# Antibody mutations at a loop-and-helix site on TnpV

How does an antibody hold a surface that offers loop backbone, nonpolar side chains and charges of both signs at once? This is the problem posed by the TnpV protein from Eubacteriales, whose sequence here may represent a single domain. Every structure and outcome below is a computed prediction, and none has been tested by experiment.

Target sequence: MRLSYGYRPLRRDYLREYKPGLWMVLVNSGKLADHLKGIERMAEQRVDTLLPQLMKAAGVTEELKARDQMAWVGLVNYCWARADEIILADLVYA

Starting antibody Fv: VH: QVQLQESGPGLVKPSETLSLTCTVSGGSIRNYYLSWIRQPPGKGLEWIGYINRHRIIYYNPSLKSRVTISVDTSKKQFSLKLSSVTAADTAVYYCARMVSASDDDVSDIWGQGTMVTVSS VL: QSALTQPASVSGSPGQSITISCTGTSSDGALDDDVSWYQQHPGKAPKFMIYDDSQKHSGVSNRFSGSKSGNTASLTISGLQAEDEADYYCSSYLSARREAFGGGTKLTVL

Here is the predicted structure of the unmutated complex.
């Protein structure tokens, strides 16, 4: 099974509920699937660039993991939530 | 050739912790999804959880309170711990290495599975 | 209770074609993401057959084909053979960032 960060269903639901004009254009032109896959690809590429930068800035290191694994996990999850929030605002819910 | 092998105790007592390790040989675990799936005898496949390339872990909500998945990149291993087990946790447990939806390469590789029985 | 519904069983005679369906069944489960199909013989790990709705994995017979229309994915097996007798599972990425397997379909070749 090919896995993802889950942005495609979020974009679809957003368009259908909050952008009904664009939704109808994409559905009627047969381009909805391509649009959703395009947004997913861009969102994942942006996360793959941004998340390591946030982790480095927050001090997520192998040294921290060895010293305090629970703090390391907490920081990793925090950085993910920040990256996810940015990508949702900038791409998925735009 | 990339191969995955599950290892761990085949018998676990109720209320104890089920602990399994998946060892990857002949390939890398970097930039892949690393997954745990189980199958109760005579029943269907059920996701337990997976780890993405940034070590973010996604758990099946029905198991989230009892499950921990971790990875040791240097040993090319990833692990499953399931606490407070009951007979309902009796299953064949599979590990798998999966690809991202955005990858061009398609490589979905499963271990052969290991039976874990929860019994007094 | 799978969010992806498959028939419990299907059957066919050697040489016939059969189709196994996979339908999204929960409020969070339209089949918006790509569907994969797995074949599982008794006592064996699942074998990856179809990805991206319709693409055959390397080494998979041309007798297997996948398709998707609306909220239903289909696996079609033509020219049924005895070795096709197995359990078949669909899988997909659901709304709310959840993965799911279908409940599985037992194919019997009569």
């Amino acid at each position: 099974m090919r896995l993802s960060y889950g942005y495609r269903p979020l974009r679809r639901d957003y368009l259908r509920e909050y952008k009904p004009g664009l939704w109808m254009v994409l559905v009627n032109s047969g381009k909805l699937a391509d649009h959703l896959k395009g947004i997913e690809r861009m969102a994942e590429q942006r996360v793959d660039t941004l998340l390591p930068q946030l982790m480095k800035a927050a001090g997520v290191t192998e040294e921290l993991k060895a010293r305090d694994q629970m703090a390391w996990v907490g920081l990793v999850n925090y950085c993910w939530a920040r990256a996810d929030e940015i990508i949702l605002a900038d791409l998925v819910y735009a | 050739q990339v191969q995955l092998q599950e290892s761990g105790p085949g018998l676990v007592k109720p209320s104890e912790t089920l602990s399994l390790t998946c060892t990857v040989s002949g390939g890398s675990i970097r930039n892949y999804y690393l997954s745990w799936i189980r199958q109760p005898p005579g029943k269907g496949l059920e996701w337990i959880g997976y780890i993405n390339r940034h070590r973010i872990i996604y758990y099946n909500p029905s198991l989230k309170s009892r499950v921990t998945i971790s990875v040791d990149t240097s040993k090319k291993q990833f692990s499953l711990k399931l606490s407070s087990v009951t007979a309902a946790d009796t299953a064949v447990y599979y590990c798998a290495r999966m690809v991202s939806a955005s990858d061009d390469d398609v490589s979905d590789i499963w271990g052969q599975g290991t039976m874990v029985t929860v019994s007094s | 209770q799978s969010a992806l519904t498959q028939p419990a069983s299907v059957s066919g005679s050697p040489g016939q074609s059969i189709t196994i369906s996979c339908t999204g069944t929960s409020s969070d489960g339209a089949l918006d993401d790509d569907v994969s199909w797995y074949q599982q013989h008794p006592g064996k790990a699942p074998k990856f057959m179809i990805y991206d709705d319709s693409q055959k994995h390397s080494g998979v017979s041309n007798r297997f084909s996948g398709s998707k229309s609306g909220n239903t994915a289909s696996l079609t097996i033509s020219g049924l053979q005895a070795e096709d007798e197995a359990d078949y599972y669909c899988s997909s990425y659901l709304s709310a960032r959840r993965e799911a397997f279908g409940g599985g379909t037992k194919l019997t070749v009569l």

Residues are numbered sequentially along each chain, without a standard antibody scheme. The site combines the target's N-terminal loop, Met1 to Gly6, with neighboring helices. Each candidate is compared with the parent sequence, the best design so far, which is initially the starting antibody.

## Light-chain serine 95 to threonine and arginine 97 to glutamate

This candidate scores far below the parent sequence and has no reliable modelled pose. In the parent's CDR-L3, Ser95 hydrogen-bonds to target Arg12, while Arg97 bonds to the backbone of target Tyr5 and forms a salt bridge with target Asp84. Glutamate could repel that aspartate, although the threonine may also contribute.

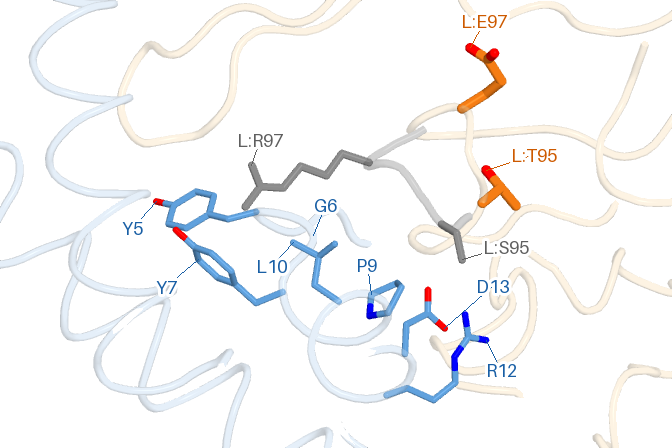
Light-chain Thr95 and Glu97 are overlaid on the parent's pose near target Tyr5, Arg12 and Asp13, with old side chains gray, new ones orange and target residues blue. Throughout, dashed lines are the polar contacts of just the one model drawn; some don't hold up in repeat predictions, and the text doesn't count them.

## Heavy-chain arginine 53 to serine and light-chain serine 95 to valine

The pair is expected to hurt severely, and the antibody cannot be placed with confidence. Serine lacks the charge with which CDR-H2 Arg53 pairs with target Asp48, and valine lacks the hydroxyl that bonds to target Arg12. Either loss could be responsible.

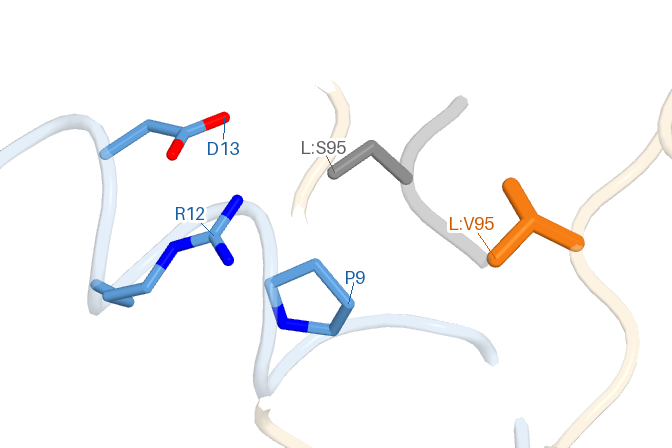
Light-chain serine 95 to valine is overlaid on the parent's pose beside target Pro9, Arg12 and Asp13.

## Heavy-chain tyrosine 33 to asparagine

The modelled interaction gets much weaker, with no dependable pose. In the parent, this CDR-H1 ring lies against target Leu3 and Tyr5. A small polar amide probably cannot replace that broad surface.

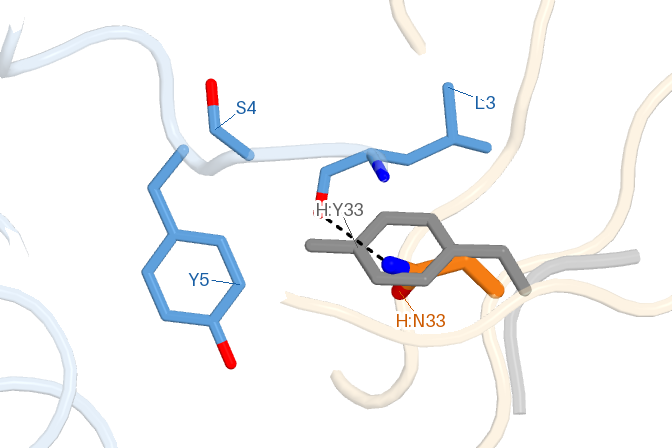
Heavy-chain tyrosine 33 to asparagine is shown with target Leu3, Ser4 and Tyr5.

## Light-chain alanine 30 to glutamine and aspartate 52 to tyrosine

This candidate comes out far behind in the prediction, its placement uncertain. Ala30 in CDR-L1 only grazes target Arg12, whereas Asp52 in CDR-L2 forms a salt bridge with target Arg2. Losing that charge pair is the likelier cause, but the mutations are not tested separately.

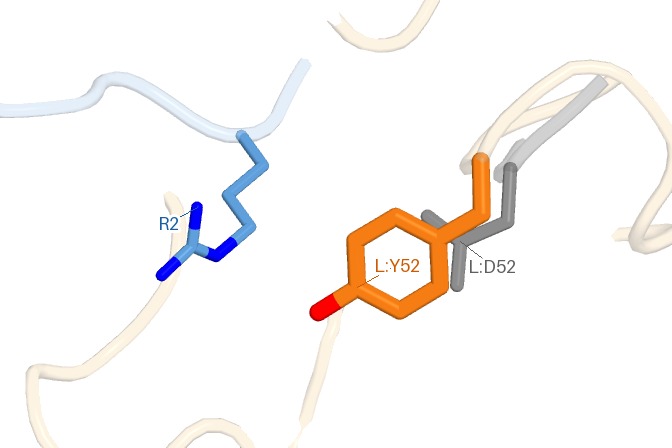
Light-chain aspartate 52 to tyrosine is shown with target Arg2.

## Heavy-chain isoleucine 56 to glycine and light-chain arginine 97 to glutamate

The combination scores far below the parent sequence and yields no trustworthy complex. Glycine removes the CDR-H2 side chain that rests on target Val76 and Trp80. Glutamate again reverses the charge facing target Asp84, which makes it a recurring suspect, though never an isolated one.

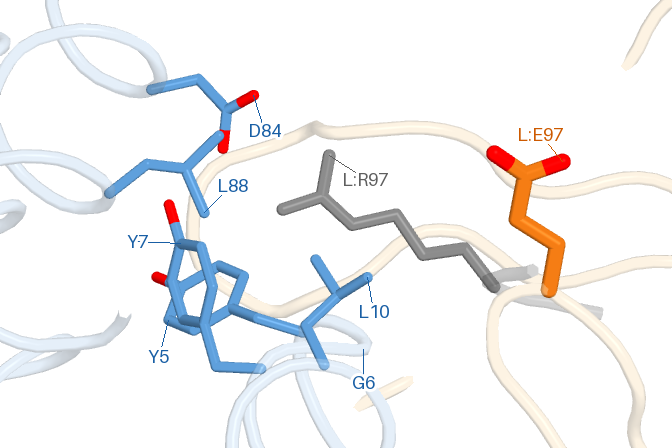
Light-chain arginine 97 to glutamate is shown with target residues including Tyr5, Gly6 and Asp84.

## Heavy-chain tyrosine 33 to methionine and valine 99 to phenylalanine

A much weaker interaction is predicted, without a settled pose. Methionine gives up the flat ring beside target Leu3 and Tyr5. Val99 in CDR-H3 touches target Arg2 and bonds backbone to backbone with target Leu3, a close approach that bulky phenylalanine might disturb.

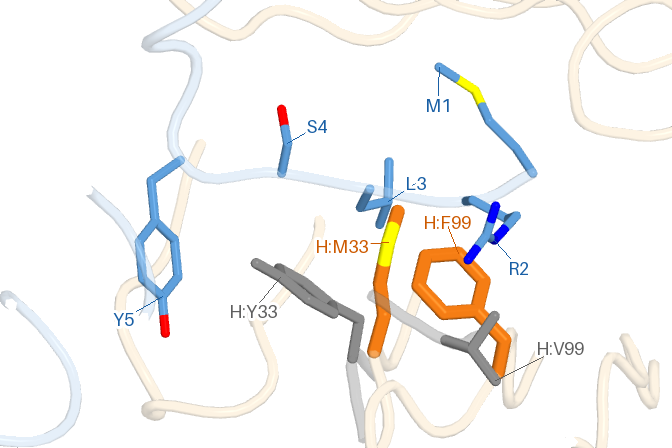
Heavy-chain Met33 and Phe99 are overlaid on the parent's pose beside target Met1 through Tyr5.

## Heavy-chain tyrosine 50 to alanine

This mutation is expected to hurt greatly and leaves the pose unresolved. Tyr50 in CDR-H2 joins heavy-chain Tyr33, Trp47 and Met98 around target Leu3. Cutting the ring back to a methyl group probably opens a gap in this nonpolar enclosure.

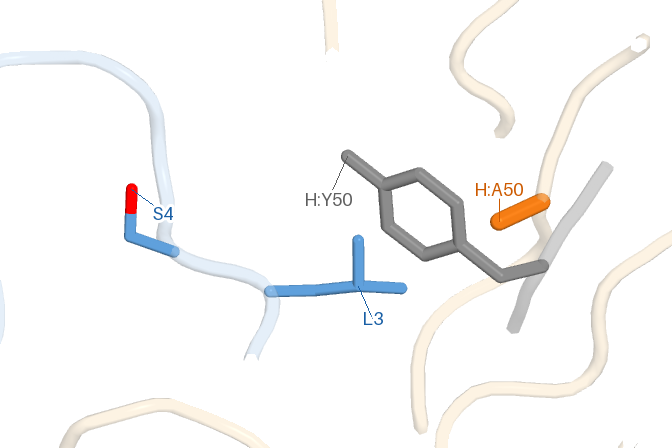
Heavy-chain tyrosine 50 to alanine is shown with target Leu3 and Ser4.

## Heavy-chain tyrosine 50 to arginine and serine 102 to arginine

The candidate falls far behind in the prediction, with no convincing placement. Arg50 would put a charge beside nonpolar target Leu3, and Arg102 replaces the CDR-H3 serine that hydrogen-bonds to target Glu44. Since losing Tyr50 is already costly, we learn little about position 102.

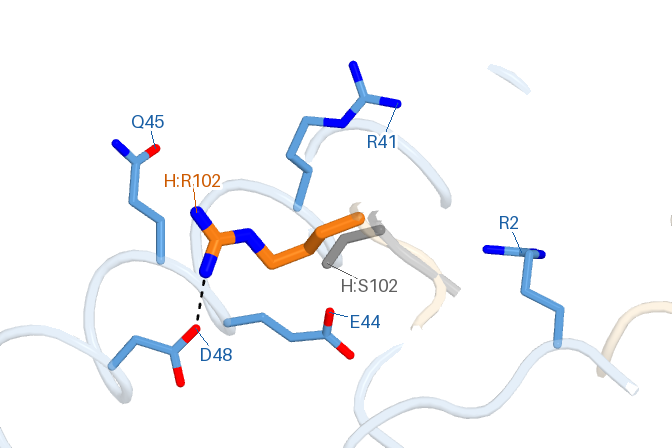
Heavy-chain serine 102 to arginine is shown with target residues including Arg41, Glu44 and Asp48.

## Heavy-chain serine 102 to glycine

Glycine scores below the parent sequence. The hydrogen bond to target Glu44 disappears, leaving only a faint contact with target Arg2, and heavy-chain Ala101 loses its backbone bond to that arginine. Despite some new light-chain packing, having no side chain here seems to leave CDR-H3 less well anchored.

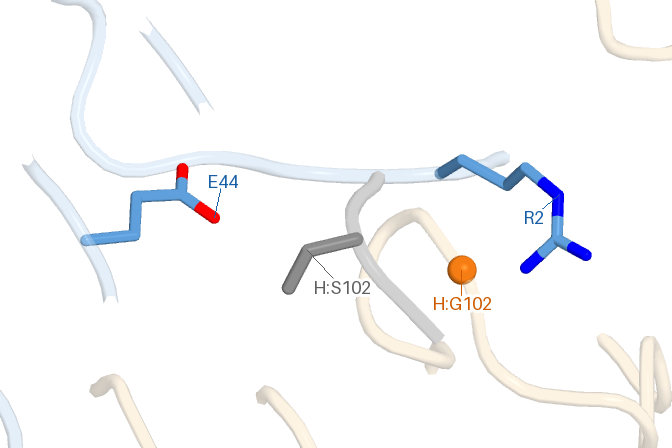
Heavy-chain serine 102 to glycine is shown with target Arg2 and Glu44.

## Heavy-chain serine 102 to leucine and light-chain aspartate 32 to glycine

This candidate comes out ahead in the prediction and becomes the parent sequence. Leucine trades the serine's hydrogen bond for packing against target Glu40, Arg41 and Glu44. Charged residues have hydrocarbon stems, which can make a good resting place for a nonpolar group.

In CDR-L1, glycine gives up the salt bridge to target Arg12, although the backbone of light-chain Leu31 now bonds to that arginine. Elsewhere, heavy-chain Arg53 gains a salt bridge with target Glu44, while light-chain Asp33 and Asp34 lose theirs with target Arg8. Neither mutation can take the credit alone.

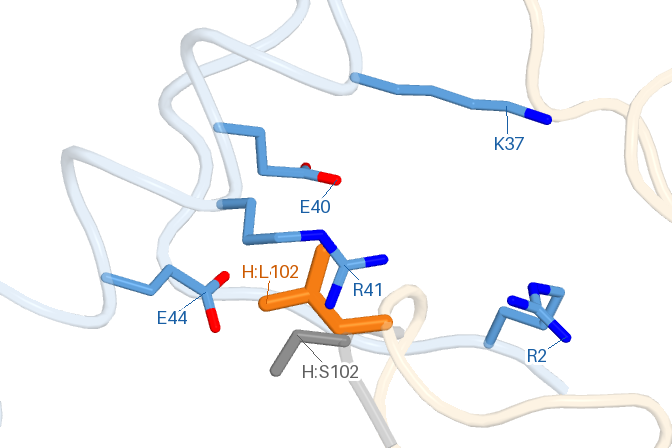
Heavy-chain serine 102 to leucine is shown with target residues including Glu40, Arg41 and Glu44.

## Heavy-chain isoleucine 56 to lysine and light-chain tyrosine 93 to tryptophan

The modelled interaction gets stronger, so both mutations are carried forward. Lysine gives up contact with target Val76, but stays against target Trp80 and hydrogen-bonds to target Asn77. In CDR-L3, tryptophan loses the tyrosine's bond to the backbone of target Ser4, while extending its packing from target Leu3, Ser4 and Pro9 to Gly6. The gain could come from the polar-tipped lysine, the larger ring or both.

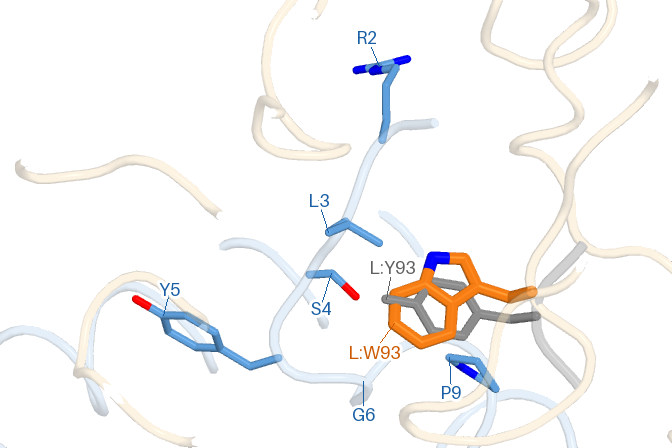
Light-chain tyrosine 93 to tryptophan is shown with target residues including Leu3, Ser4, Gly6 and Pro9.

## Heavy-chain arginine 53 to histidine and aspartate 103 to tryptophan

These mutations score far below the parent sequence. Histidine hydrogen-bonds to target Tyr5 and Asp48, but, being shorter and mostly neutral, loses arginine's salt bridges to target Glu44 and Asp48. In CDR-H3, Trp103 loses the aspartate's backbone bond to target Arg2 and scarcely meets it. Both mutations plausibly contribute.

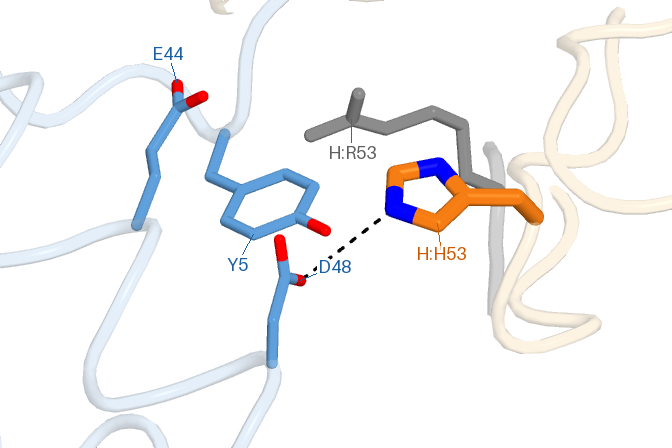
Heavy-chain arginine 53 to histidine is shown with target Tyr5, Glu44 and Asp48.

## Heavy-chain tyrosine 33 to aspartate

Aspartate comes out behind in the prediction. It retains the tyrosine's contact with target Leu3 but loses that with target Ser4, and heavy-chain Val99 and Ala101 lose their backbone bonds to target Leu3. The ring may therefore help position the target loop against CDR-H3.

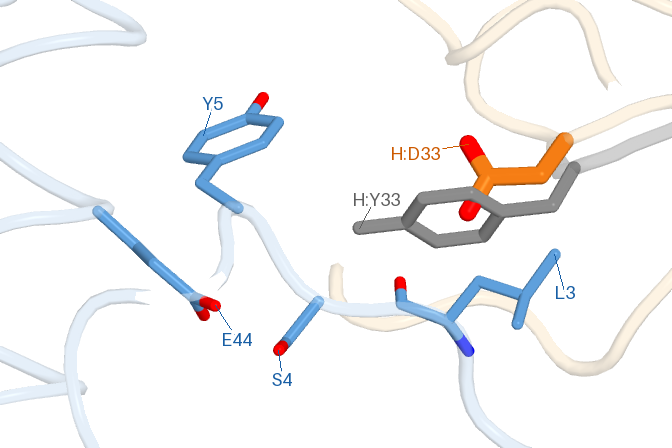
Heavy-chain tyrosine 33 to aspartate is shown with target Leu3, Ser4, Tyr5 and Glu44.

## Heavy-chain asparagine 52 to serine

Serine scores about level with the parent sequence and is not retained. This CDR-H2 position exchanges contact with target Trp80 for packing and a hydrogen bond with target Tyr5, while heavy-chain His54 lets go of both residues. The gains and losses appear to cancel.

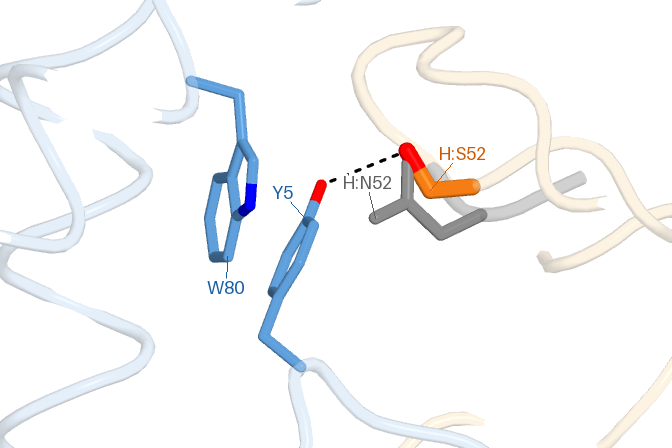
Heavy-chain asparagine 52 to serine is shown with target Tyr5 and Trp80.

## Light-chain glycine 32 to leucine

Leucine is expected to help and enters the parent sequence. Where glycine hardly reaches target Arg12, the new residue hydrogen-bonds to it through its backbone, and neighboring light-chain Asp33 and Asp34 gain packing with target Pro9 and Arg2, respectively. Since the bond does not involve the side chain, leucine may act by steadying a useful CDR-L1 conformation.

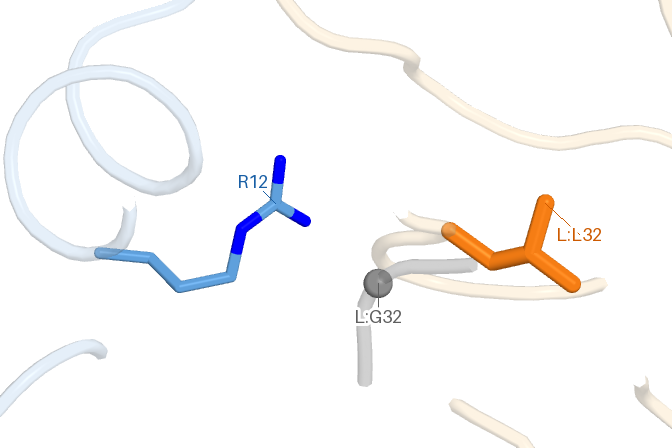
Light-chain glycine 32 to leucine is shown with target Arg12.

## Heavy-chain asparagine 52 to histidine

The modelled interaction gets weaker. Like serine, histidine leaves target Trp80 and bonds to target Tyr5. Here, however, heavy-chain Arg53 loses its links to target Tyr5 and Glu44, and heavy-chain His54 loses its bond to target Asp48. The larger ring may displace its neighbors from the acidic patch.

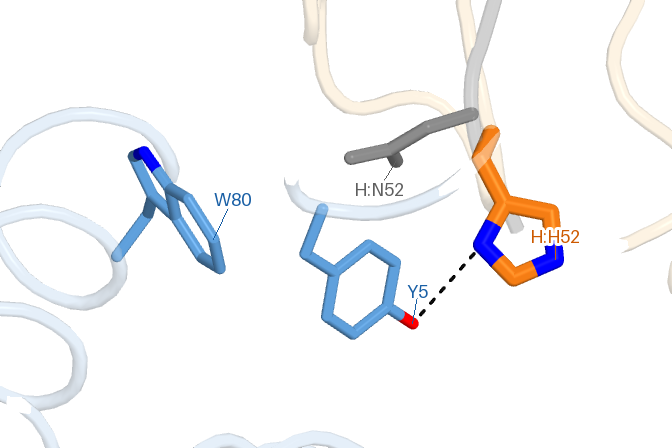
Heavy-chain asparagine 52 to histidine is shown with target Tyr5 and Trp80.

## Heavy-chain aspartate 103 to glutamate and light-chain serine 95 to glutamate

This candidate lands far behind in the prediction. Glu103 keeps the charge but loses the backbone bond to target Arg2. Light-chain Ser95 hydrogen-bonds to target Asp13 in the current parent, so glutamate replaces a favorable contact with likely repulsion. Their shares of the loss are unknown.

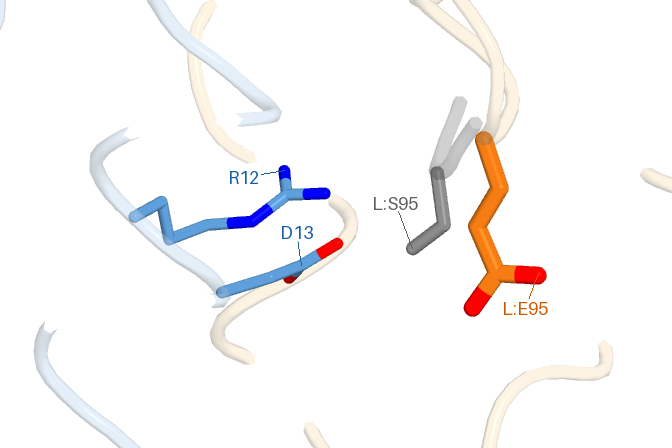
Light-chain serine 95 to glutamate is shown with target Arg12 and Asp13.

## Heavy-chain tyrosine 33 to asparagine and light-chain serine 95 to glutamate

The pair scores far below the parent sequence. Asparagine touches target Leu3 and bonds to its backbone, but heavy-chain Ala101 loses its own backbone bond there. Glutamate gives up the bond to target Asp13 and finds no stable partner. Asparagine's earlier result suggests that it explains at least part of the decline.

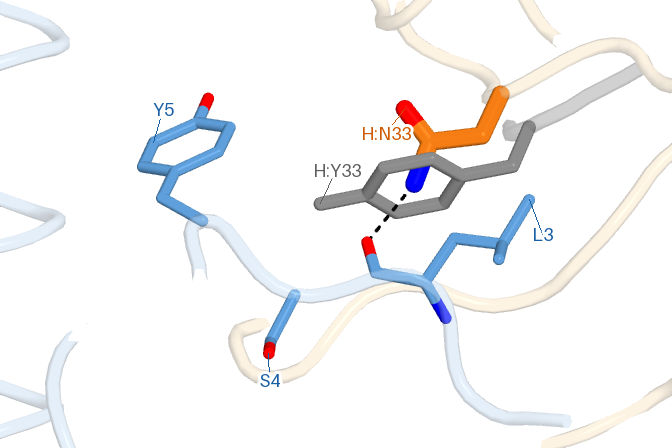
Heavy-chain tyrosine 33 to asparagine is shown with target Leu3, Ser4 and Tyr5.

## The resulting design

The best design carries heavy-chain Lys56 and Leu102 with light-chain Leu32 and Trp93. It scores far above the starting antibody, and its interface is predicted with confidence.

Final sequence: VH: QVQLQESGPGLVKPSETLSLTCTVSGGSIRNYYLSWIRQPPGKGLEWIGYINRHRKIYYNPSLKSRVTISVDTSKKQFSLKLSSVTAADTAVYYCARMVSALDDDVSDIWGQGTMVTVSS VL: QSALTQPASVSGSPGQSITISCTGTSSDGALLDDVSWYQQHPGKAPKFMIYDDSQKHSGVSNRFSGSKSGNTASLTISGLQAEDEADYYCSSWLSARREAFGGGTKLTVL

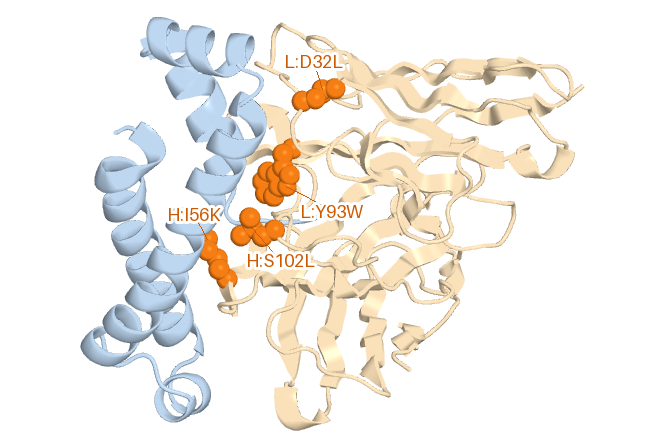
The final complex shows the target in pale blue, the antibody in pale orange and the side chains that differ from the start as orange spheres.

## What this target wants from a binder

The predictions favor enclosing the target's N-terminal loop with large aromatic side chains. Heavy-chain Tyr33 and Tyr50 have the clearest support, and light-chain Trp93 joins them around target Leu3. Heavy-chain Val99, Ala101 and Asp103 hold the same loop through their backbones.

Around this core, the favored designs match charges: heavy-chain Arg53 faces target Glu44 and Asp48, light-chain Arg97 faces target Asp84, and light-chain Asp33, Asp34 and Asp52 face target Arg2 and Arg8. The evidence for these side chains comes from contacts and paired mutations, as it does for nonpolar leucine at heavy-chain 102, long, polar-tipped lysine at heavy-chain 56 and small, neutral serine at light-chain 95. Leucine is favored over glycine at light-chain 32, and a small polar residue suits heavy-chain 52.

The predictions argue against shrinking the aromatic core, putting glycine at heavy-chain 102 or histidine at heavy-chain 52, and, less certainly, placing acids at light-chain 95 or 97. They reward a new contact mainly when the surrounding interface survives it.